# Nanobody substitutions against an HTH merR-type domain-containing protein

Target sequence: MYTISEVAKLLGVSTHTLRYYEKENILIANRDANGNRLYEESHIKWLQFVMKLKQTQMPIAKIREYARLYLEGEHTTESRLQLLENHRKSIRTQRENLEITEKMLENKIIAYKDSLESK

Starting nanobody, numbered sequentially along the chain: QVQLVESGGALVQPGGSLRLSCAASRFTVRYSTMLWYRQAPGKEREWVAGILPLTDSTKYEDSVKGRFTISRDDARNTVYLQMNSLKPEDTAVYYCAKLAAYPSGPSKYYWGQGTQVTVSS

This is the structural model for those sequences.
Amino acid sequence: MYTISEVAKLLGVSTHTLRYYEKENILIANRDANGNRLYEESHIKWLQFVMKLKQTQMPIAKIREYARLYLEGEHTTESRLQLLENHRKSIRTQRENLEITEKMLENKIIAYKDSLESK
Amino acid sequence: QVQLVESGGALVQPGGSLRLSCAASRFTVRYSTMLWYRQAPGKEREWVAGILPLTDSTKYEDSVKGRFTISRDDARNTVYLQMNSLKPEDTAVYYCAKLAAYPSGPSKYYWGQGTQVTVSS
């Protein structure tokens, strides 16, 4: 079990960020006898995954839905899979757009390099 | 380690009532999904009831709705299954389970050892 300060250090985030995630129902941390938050290893892995989903622009409402479905148990496995498959399609689109942008940038760089060299 | 200890299984007559208990240690039941499953001889383990963390939100398998009630006592860190109007088809080993928090794949559960319920005249 990890304290909120230990998780914040491990993930490179503030404890305010972790409290925000709990407030937004992205995760439910456990508590000790004094009411202090306790995190399992799987909470840390889940938070790492959530940070990647946010970086790839998964809507916060979909992240909450995935977390809620997880709490209901195995009967929601197909629904959880569908959410992930839909986001994978979004990531493919983002990758394709980045590839197009990289090619456009490459052409501009070549043009500038040609101009600077004079041959 | 997570520990779950079921108790309260017994032999009862059809139409009778029974209350199962699941004492949890090394985690707080209020912050986990807690479940009851059952397994009759020669059958696969089947879901019976569940209670979601923090709320009193409960869900039941159709054949037990209105007869069984899952509940949680936060002060005792214990989950209960109240079983009323028992039928011979309810005969099974009943297992308490904790849903693992956000595993990397399909849902995973921590299981107790089970308690035998027999409904027979």

Every structure and binding effect described here is computed, not measured.

## CDR3 and the neighboring loops

What happens when the starting nanobody, the first parent sequence, takes F27→L and Y109→F?

The predicted effect is negative. In the parent, binder F27 only grazes target N30, while Y109 rests against target E74 and hydrogen-bonds to its backbone. Phenylalanine has no hydroxyl to offer, which may matter, but the mutant cannot be placed reliably on the target.

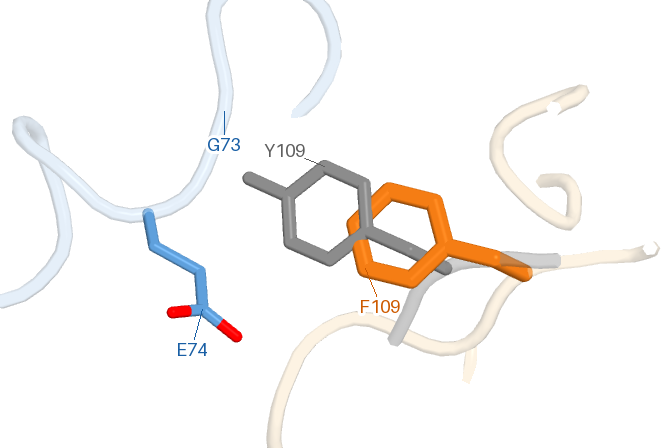
Y109→F near target G73 and E74, with the old side chain gray, the new one orange and target residues blue. Here and below, any dashes link polar atoms that lie close in one sampled model; the discussion ignores those that don't recur across predictions.

How does the parent sequence respond to L54→F, L99→K and A101→G?

The predicted effect is again negative. Binder L54 and L99 normally lie against target I28 and L71, respectively, and the A101 backbone bonds to target S42. No dependable pose emerges, though placing a charge beside the target's nonpolar L71 is a plausible cost.

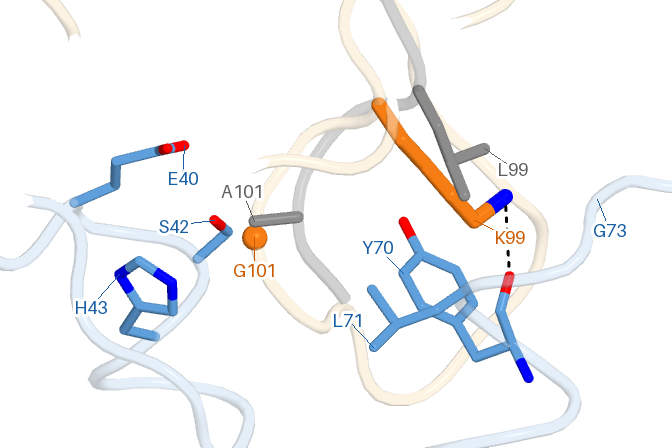
A101→G and L99→K with target S42, H43, Y70 and L71.

What if L99→K and A101→G are combined with Y109→N instead?

This combination is also predicted to be negative. Its placement is uncertain, but asparagine probably cannot replace the ring that lies on target E74. Sharing substitutions with the previous mutant casts suspicion on binder K99 and G101 without separating them.

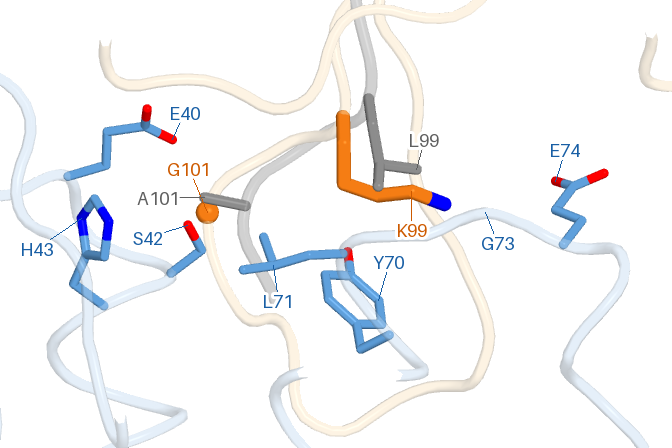
A101→G and L99→K with target S42, H43, L71 and E74.

What follows from pairing A101→L with Y102→N?

The predicted effect is neutral, so the parent sequence stays. Binder Y102 gives up broad packing on target L27, H43, W46, A67 and Y70, while N102 bonds to Y70 through its backbone. Binder L101 now lies against target S42, H43 and Y70, perhaps compensating. The nanobody also shifts, and its T28 loses hydrogen bonds to target N30 and R31.

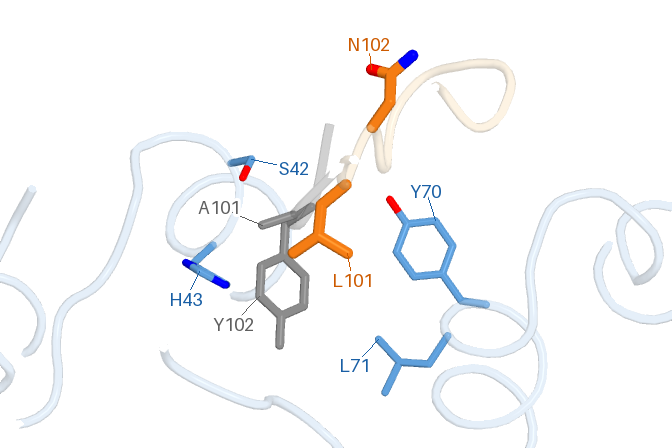
Y102→N and A101→L near target S42, H43, Y70 and L71, with the old binder overlaid on the new pose.

## Binder positions 31 and 102

How does a mutant with Y31→R and Y102→D fare?

Its predicted effect is positive, and it becomes the parent sequence. Binder R31 keeps the tyrosine's packing on target I28, N30 and R31 and adds a salt bridge to target E22, despite the like charge of the target's R31 nearby. Binder D102 trades broad aromatic packing for contact with target S42 and a backbone bond to Y70. Binder P103 gains a backbone bond to target Y66, and S104 reaches target F49. The salt bridge, the resettled CDR3 or both could be responsible.

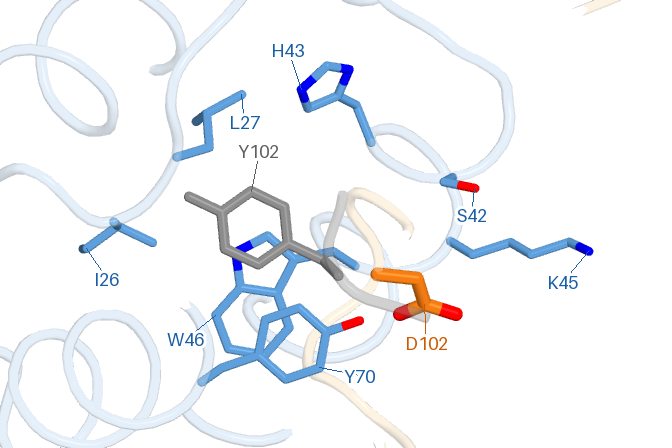
Y102→D among target L27, S42, H43, W46 and Y70.

What do R31→Y, D102→F and Y109→N do to this parent?

Together they are predicted to make little difference, and none is kept. The salt bridge to target E22 disappears, and binder N109 scarcely reaches target E74. In exchange, binder F102 settles against target W46 and F49 while preserving the backbone bond to Y70. Aromatic packing may offset the lost polar contacts.

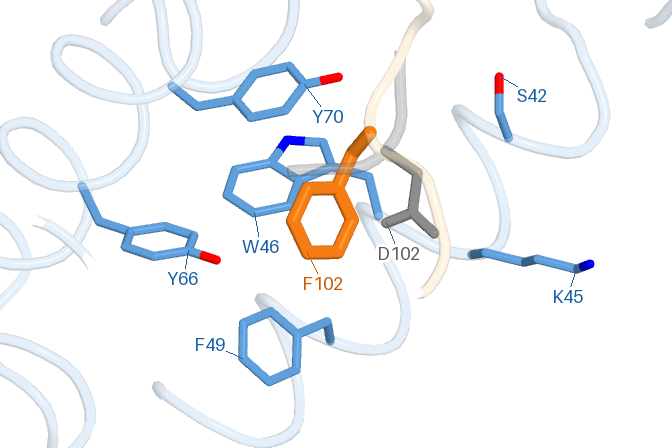
D102→F with target S42, W46, F49 and Y70.

## The CDR3 tip and the CDR2 edge

What is the effect of P103→S alone?

It is predicted to be strongly negative. Binder P103 nestles among target W46, Y66 and Y70, with a backbone bond to Y66. The mutant has no trustworthy pose, but small, polar serine probably sacrifices both the nonpolar fit and the loop rigidity that proline supplies.

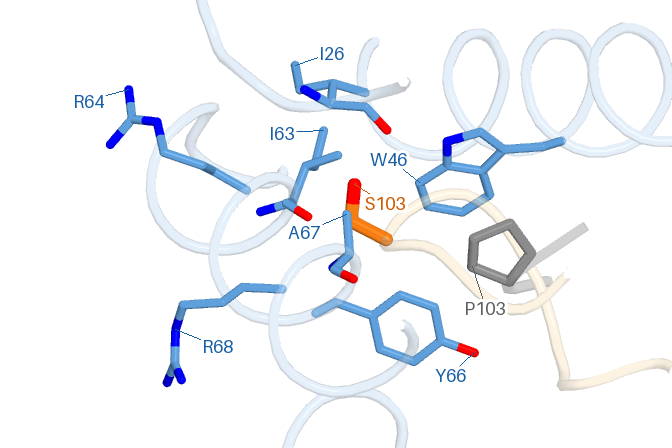
P103→S, overlaid on the parent's pose, near target W46, Y66 and A67.

How do L52→Y and K59→T in CDR2 compare with the parent sequence?

The pair has a negative predicted effect. Binder L52 only brushes target L71 and E72, whereas Y52 lies against both and bonds to the target's R68 backbone. Binder T59 loses the lysine's faint contact with target E72 and H75. These contacts do not readily explain the decline.

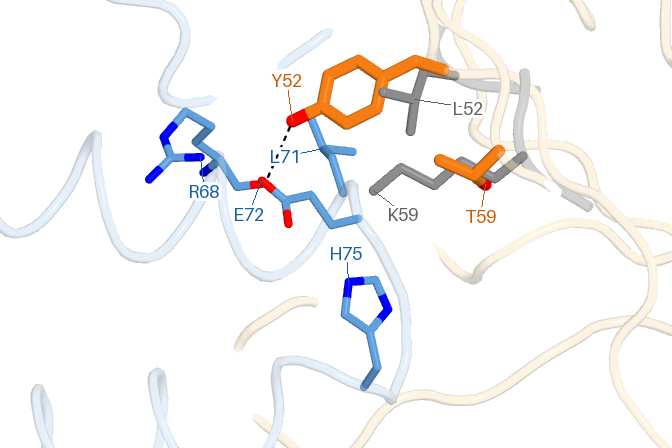
L52→Y and K59→T with target R68, L71, E72 and H75.

What comes of S32→Y, K59→G and L99→Y together?

A large negative effect is predicted, with no reliable placement. In the parent, binder S32 and K59 make little or no target contact, but L99 sits against target Y70 and L71. Tyrosine may be too bulky there, although the other substitutions could also disturb their loops.

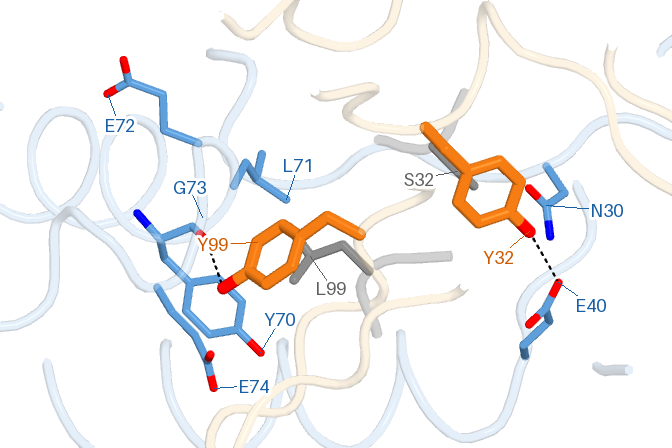
L99→Y and S32→Y with target N30, E40, Y70 and L71.

What happens when the CDR3 tip takes S104→I and G105→N?

The prediction is strongly negative. Binder S104 fits against target W46 and F49, while G105 skims target Y66, Y70 and R80. The mutant's arrangement is unresolved; larger side chains may crowd this turn, or the loop may need glycine's flexibility.

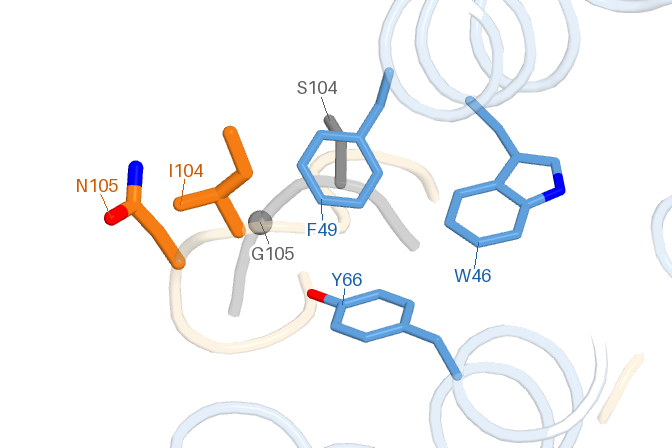
S104→I and G105→N beside target W46, F49 and Y66.

Where do L54→G and D102→K leave the nanobody?

Their predicted effect is sharply negative, and no convincing complex emerges. Glycine removes the side chain that covers target I28, while lysine reverses the charge beside target S42 and Y70. Binder position 102 has accepted varied residues in other combinations, but a long cation may suit it less well. Either substitution could be at fault.

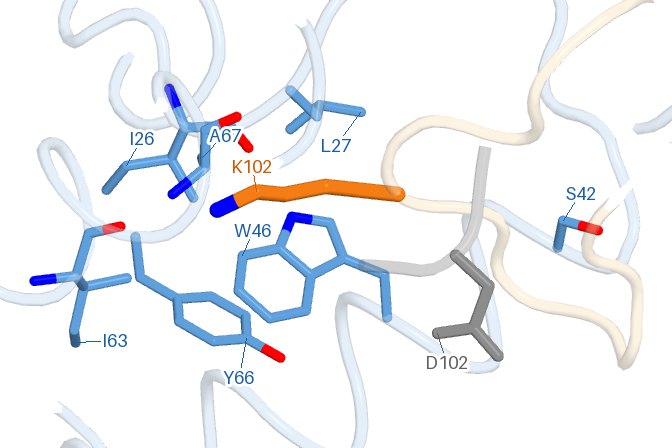
D102→K, overlaid on the parent's pose, near target S42, W46 and Y66.

## The CDR3 flanks and CDR1

What results from S104→M, S107→P and Y110→T?

The computed effect is strongly negative. All three parent residues touch the target: S104 at target W46 and F49, S107 at target E74 and R80, and Y110 at target S42. Proline could distort the loop and remove the hydrogen bond to R80, and threonine may not reach S42, but no dependable pose is available to check.

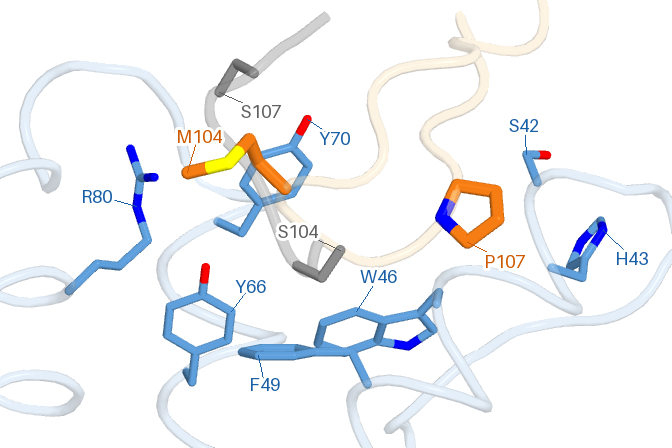
S104→M and S107→P with target W46, F49, Y70 and R80.

How does the combination of T28→N, A101→R and S107→R perform?

The predicted effect is positive, and all three enter the parent sequence. Binder N28 preserves the threonine's contacts with target N30 and R31. Binder R101 extends beyond target H43 to I26, S42, W46, Y70 and L71. Binder R107 exchanges a hydrogen bond to target R80 for a salt bridge with E74 and bonds to the Y70 and L71 backbones. Arginine's reach and charge seem suited to that acidic edge, though this mutant cannot assign credit.

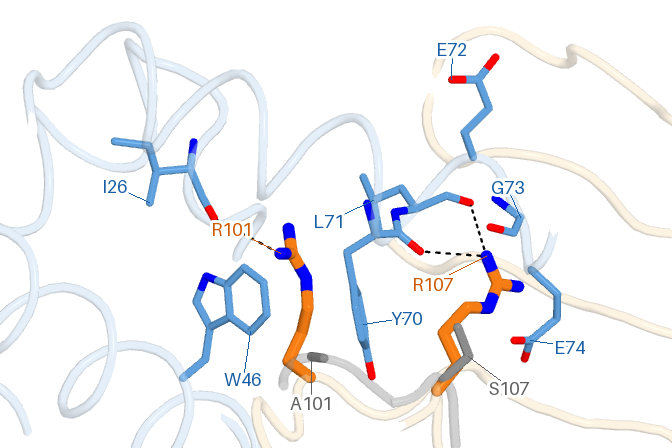
A101→R and S107→R with target I26, W46, Y70, L71 and E74.

What if this parent receives R31→E, A100→T and K108→W?

A strongly negative effect is predicted, leaving the pose uncertain. Binder E31 would face target E22, plausibly turning a salt bridge into repulsion. The other substitutions may contribute near target Y70, which binder A100 bonds through its backbone and K108 lightly touches.

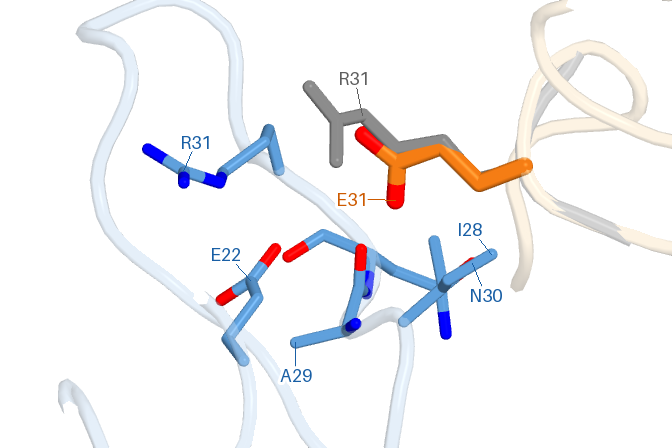
Binder R31→E, overlaid on the parent's pose, near target E22, I28, N30 and R31.

What does R101→A do by itself?

Its predicted effect is strongly positive, making this mutant the parent sequence. Alanine keeps only the backbone bond to target S42 and contact with H43. However, binder D102 now rests on target S42 and W46, and P103 regains its backbone bond to target Y66. Arginine's wider contacts apparently came at the expense of its neighbors' fit, suggesting that the earlier gain arose from T28→N, S107→R or both.

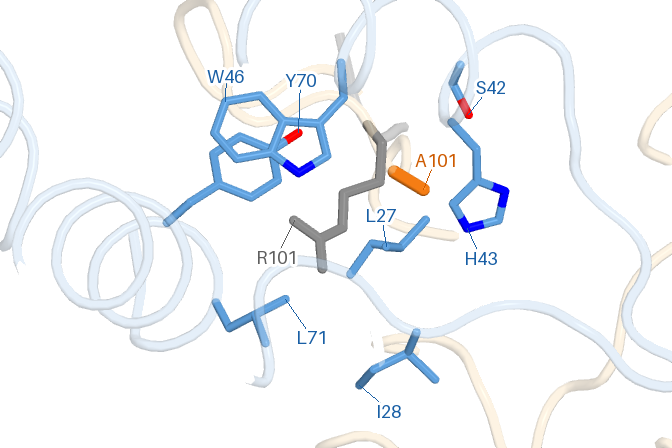
R101→A among target S42, H43, W46, Y70 and L71.

How does the parent sequence respond to R31→Y, D102→Y and R107→S?

The result is a large negative predicted effect. Binder Y31 loses the salt bridge to target E22, and S107 loses the one to target E74, along with the bonds to the Y70 and L71 backbones. Binder Y102 packs broadly but lacks the backbone bond to target Y70, and P103 leaves target W46. Added packing seems unable to replace these interactions.

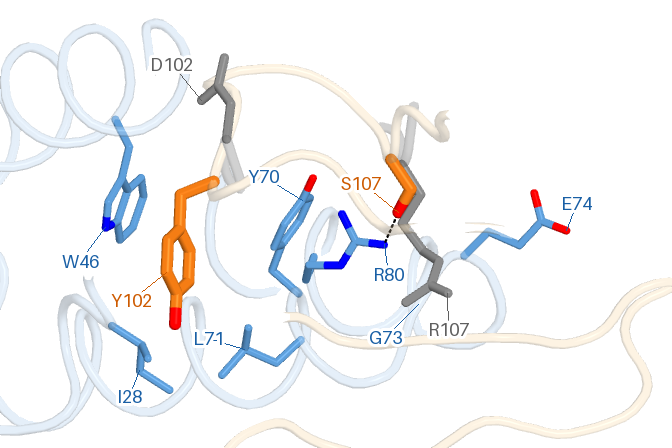
D102→Y and R107→S with target W46, Y70, L71, E74 and R80.

What happens with N28→M and A101→R?

This mutant's predicted effect is strongly negative. Binder M28 retains the backbone bond to target N30 but loses the bond to the target's R31 backbone. With binder R101 restored, D102 again loses its packing on target S42 and W46. Arginine alone could explain the decline, so methionine's share is unclear.

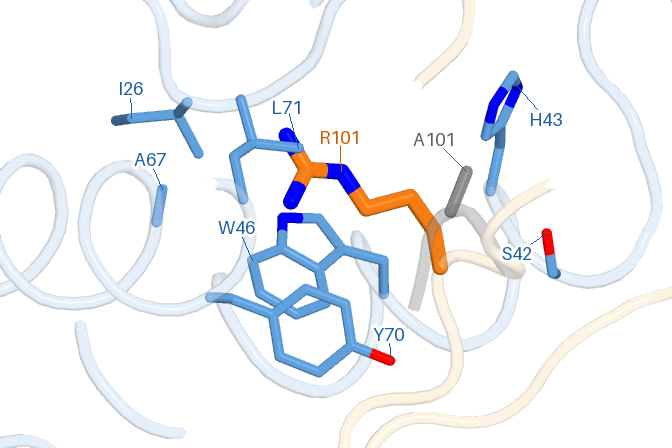
A101→R among target S42, H43, W46, Y70 and L71.

## The surface around target L71

What is the effect of L52→H with L99→F?

The prediction is strongly negative. Binder H52 remains at the fringe of the interface, and F99 meets target Y70 and L71 as leucine does. Yet the nanobody shifts, its A100 losing the backbone bond to target Y70 and its A101 leaving target H43. The larger ring may displace CDR3, although histidine's role is not separated.

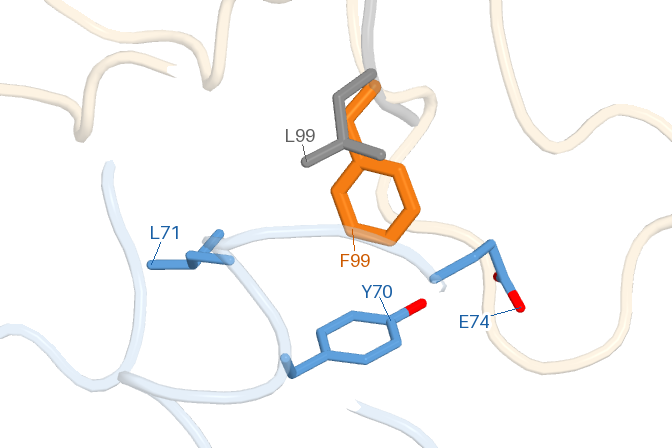
L99→F beside target Y70, L71 and E74.

## The whole interface

The best design overall comes from the R101→A mutant. It differs from the start by T28→N, Y31→R, Y102→D and S107→R, with a strongly positive combined predicted effect and a confidently modelled interface.

Its sequence is: QVQLVESGGALVQPGGSLRLSCAASRFNVRRSTMLWYRQAPGKEREWVAGILPLTDSTKYEDSVKGRFTISRDDARNTVYLQMNSLKPEDTAVYYCAKLAADPSGPRKYYWGQGTQVTVSS

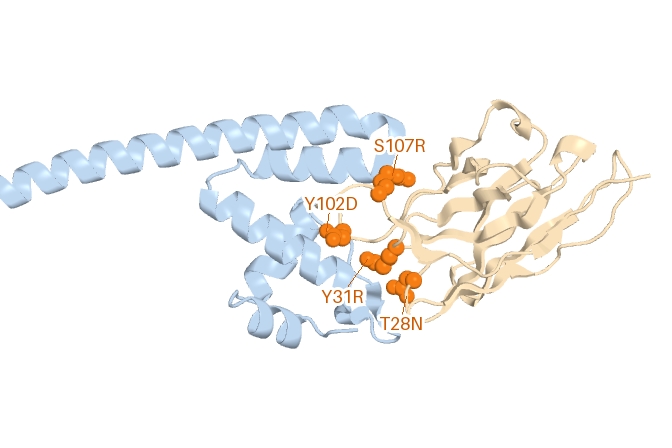
The final complex, with the target pale blue, the binder pale orange and side chains that differ from the start as orange spheres.

The predictions favor a compact CDR3 against the target's aromatic W46, F49, Y66 and Y70. The clearest evidence, from single substitutions, supports proline over serine at binder position 103 and alanine over arginine at 101. Position 102 is more permissive: aspartate, asparagine and phenylalanine can all make the backbone bond to target Y70.

Evidence from combined substitutions favors arginines at binder positions 31 and 107, facing target E22 and E74. It also supports leucines at 54 and 99 against target I28 and L71, small residues at 104 and 105, and a short polar side chain at 28 for the target's R31 backbone.

The predictions disfavor mutants with an acid at binder position 31, lysine at 102, lysine or an aromatic ring at 99, or added bulk at 104 and 105. Above all, they favor preserving the fit and backbone hydrogen bonds of CDR3 over adding side-chain contacts.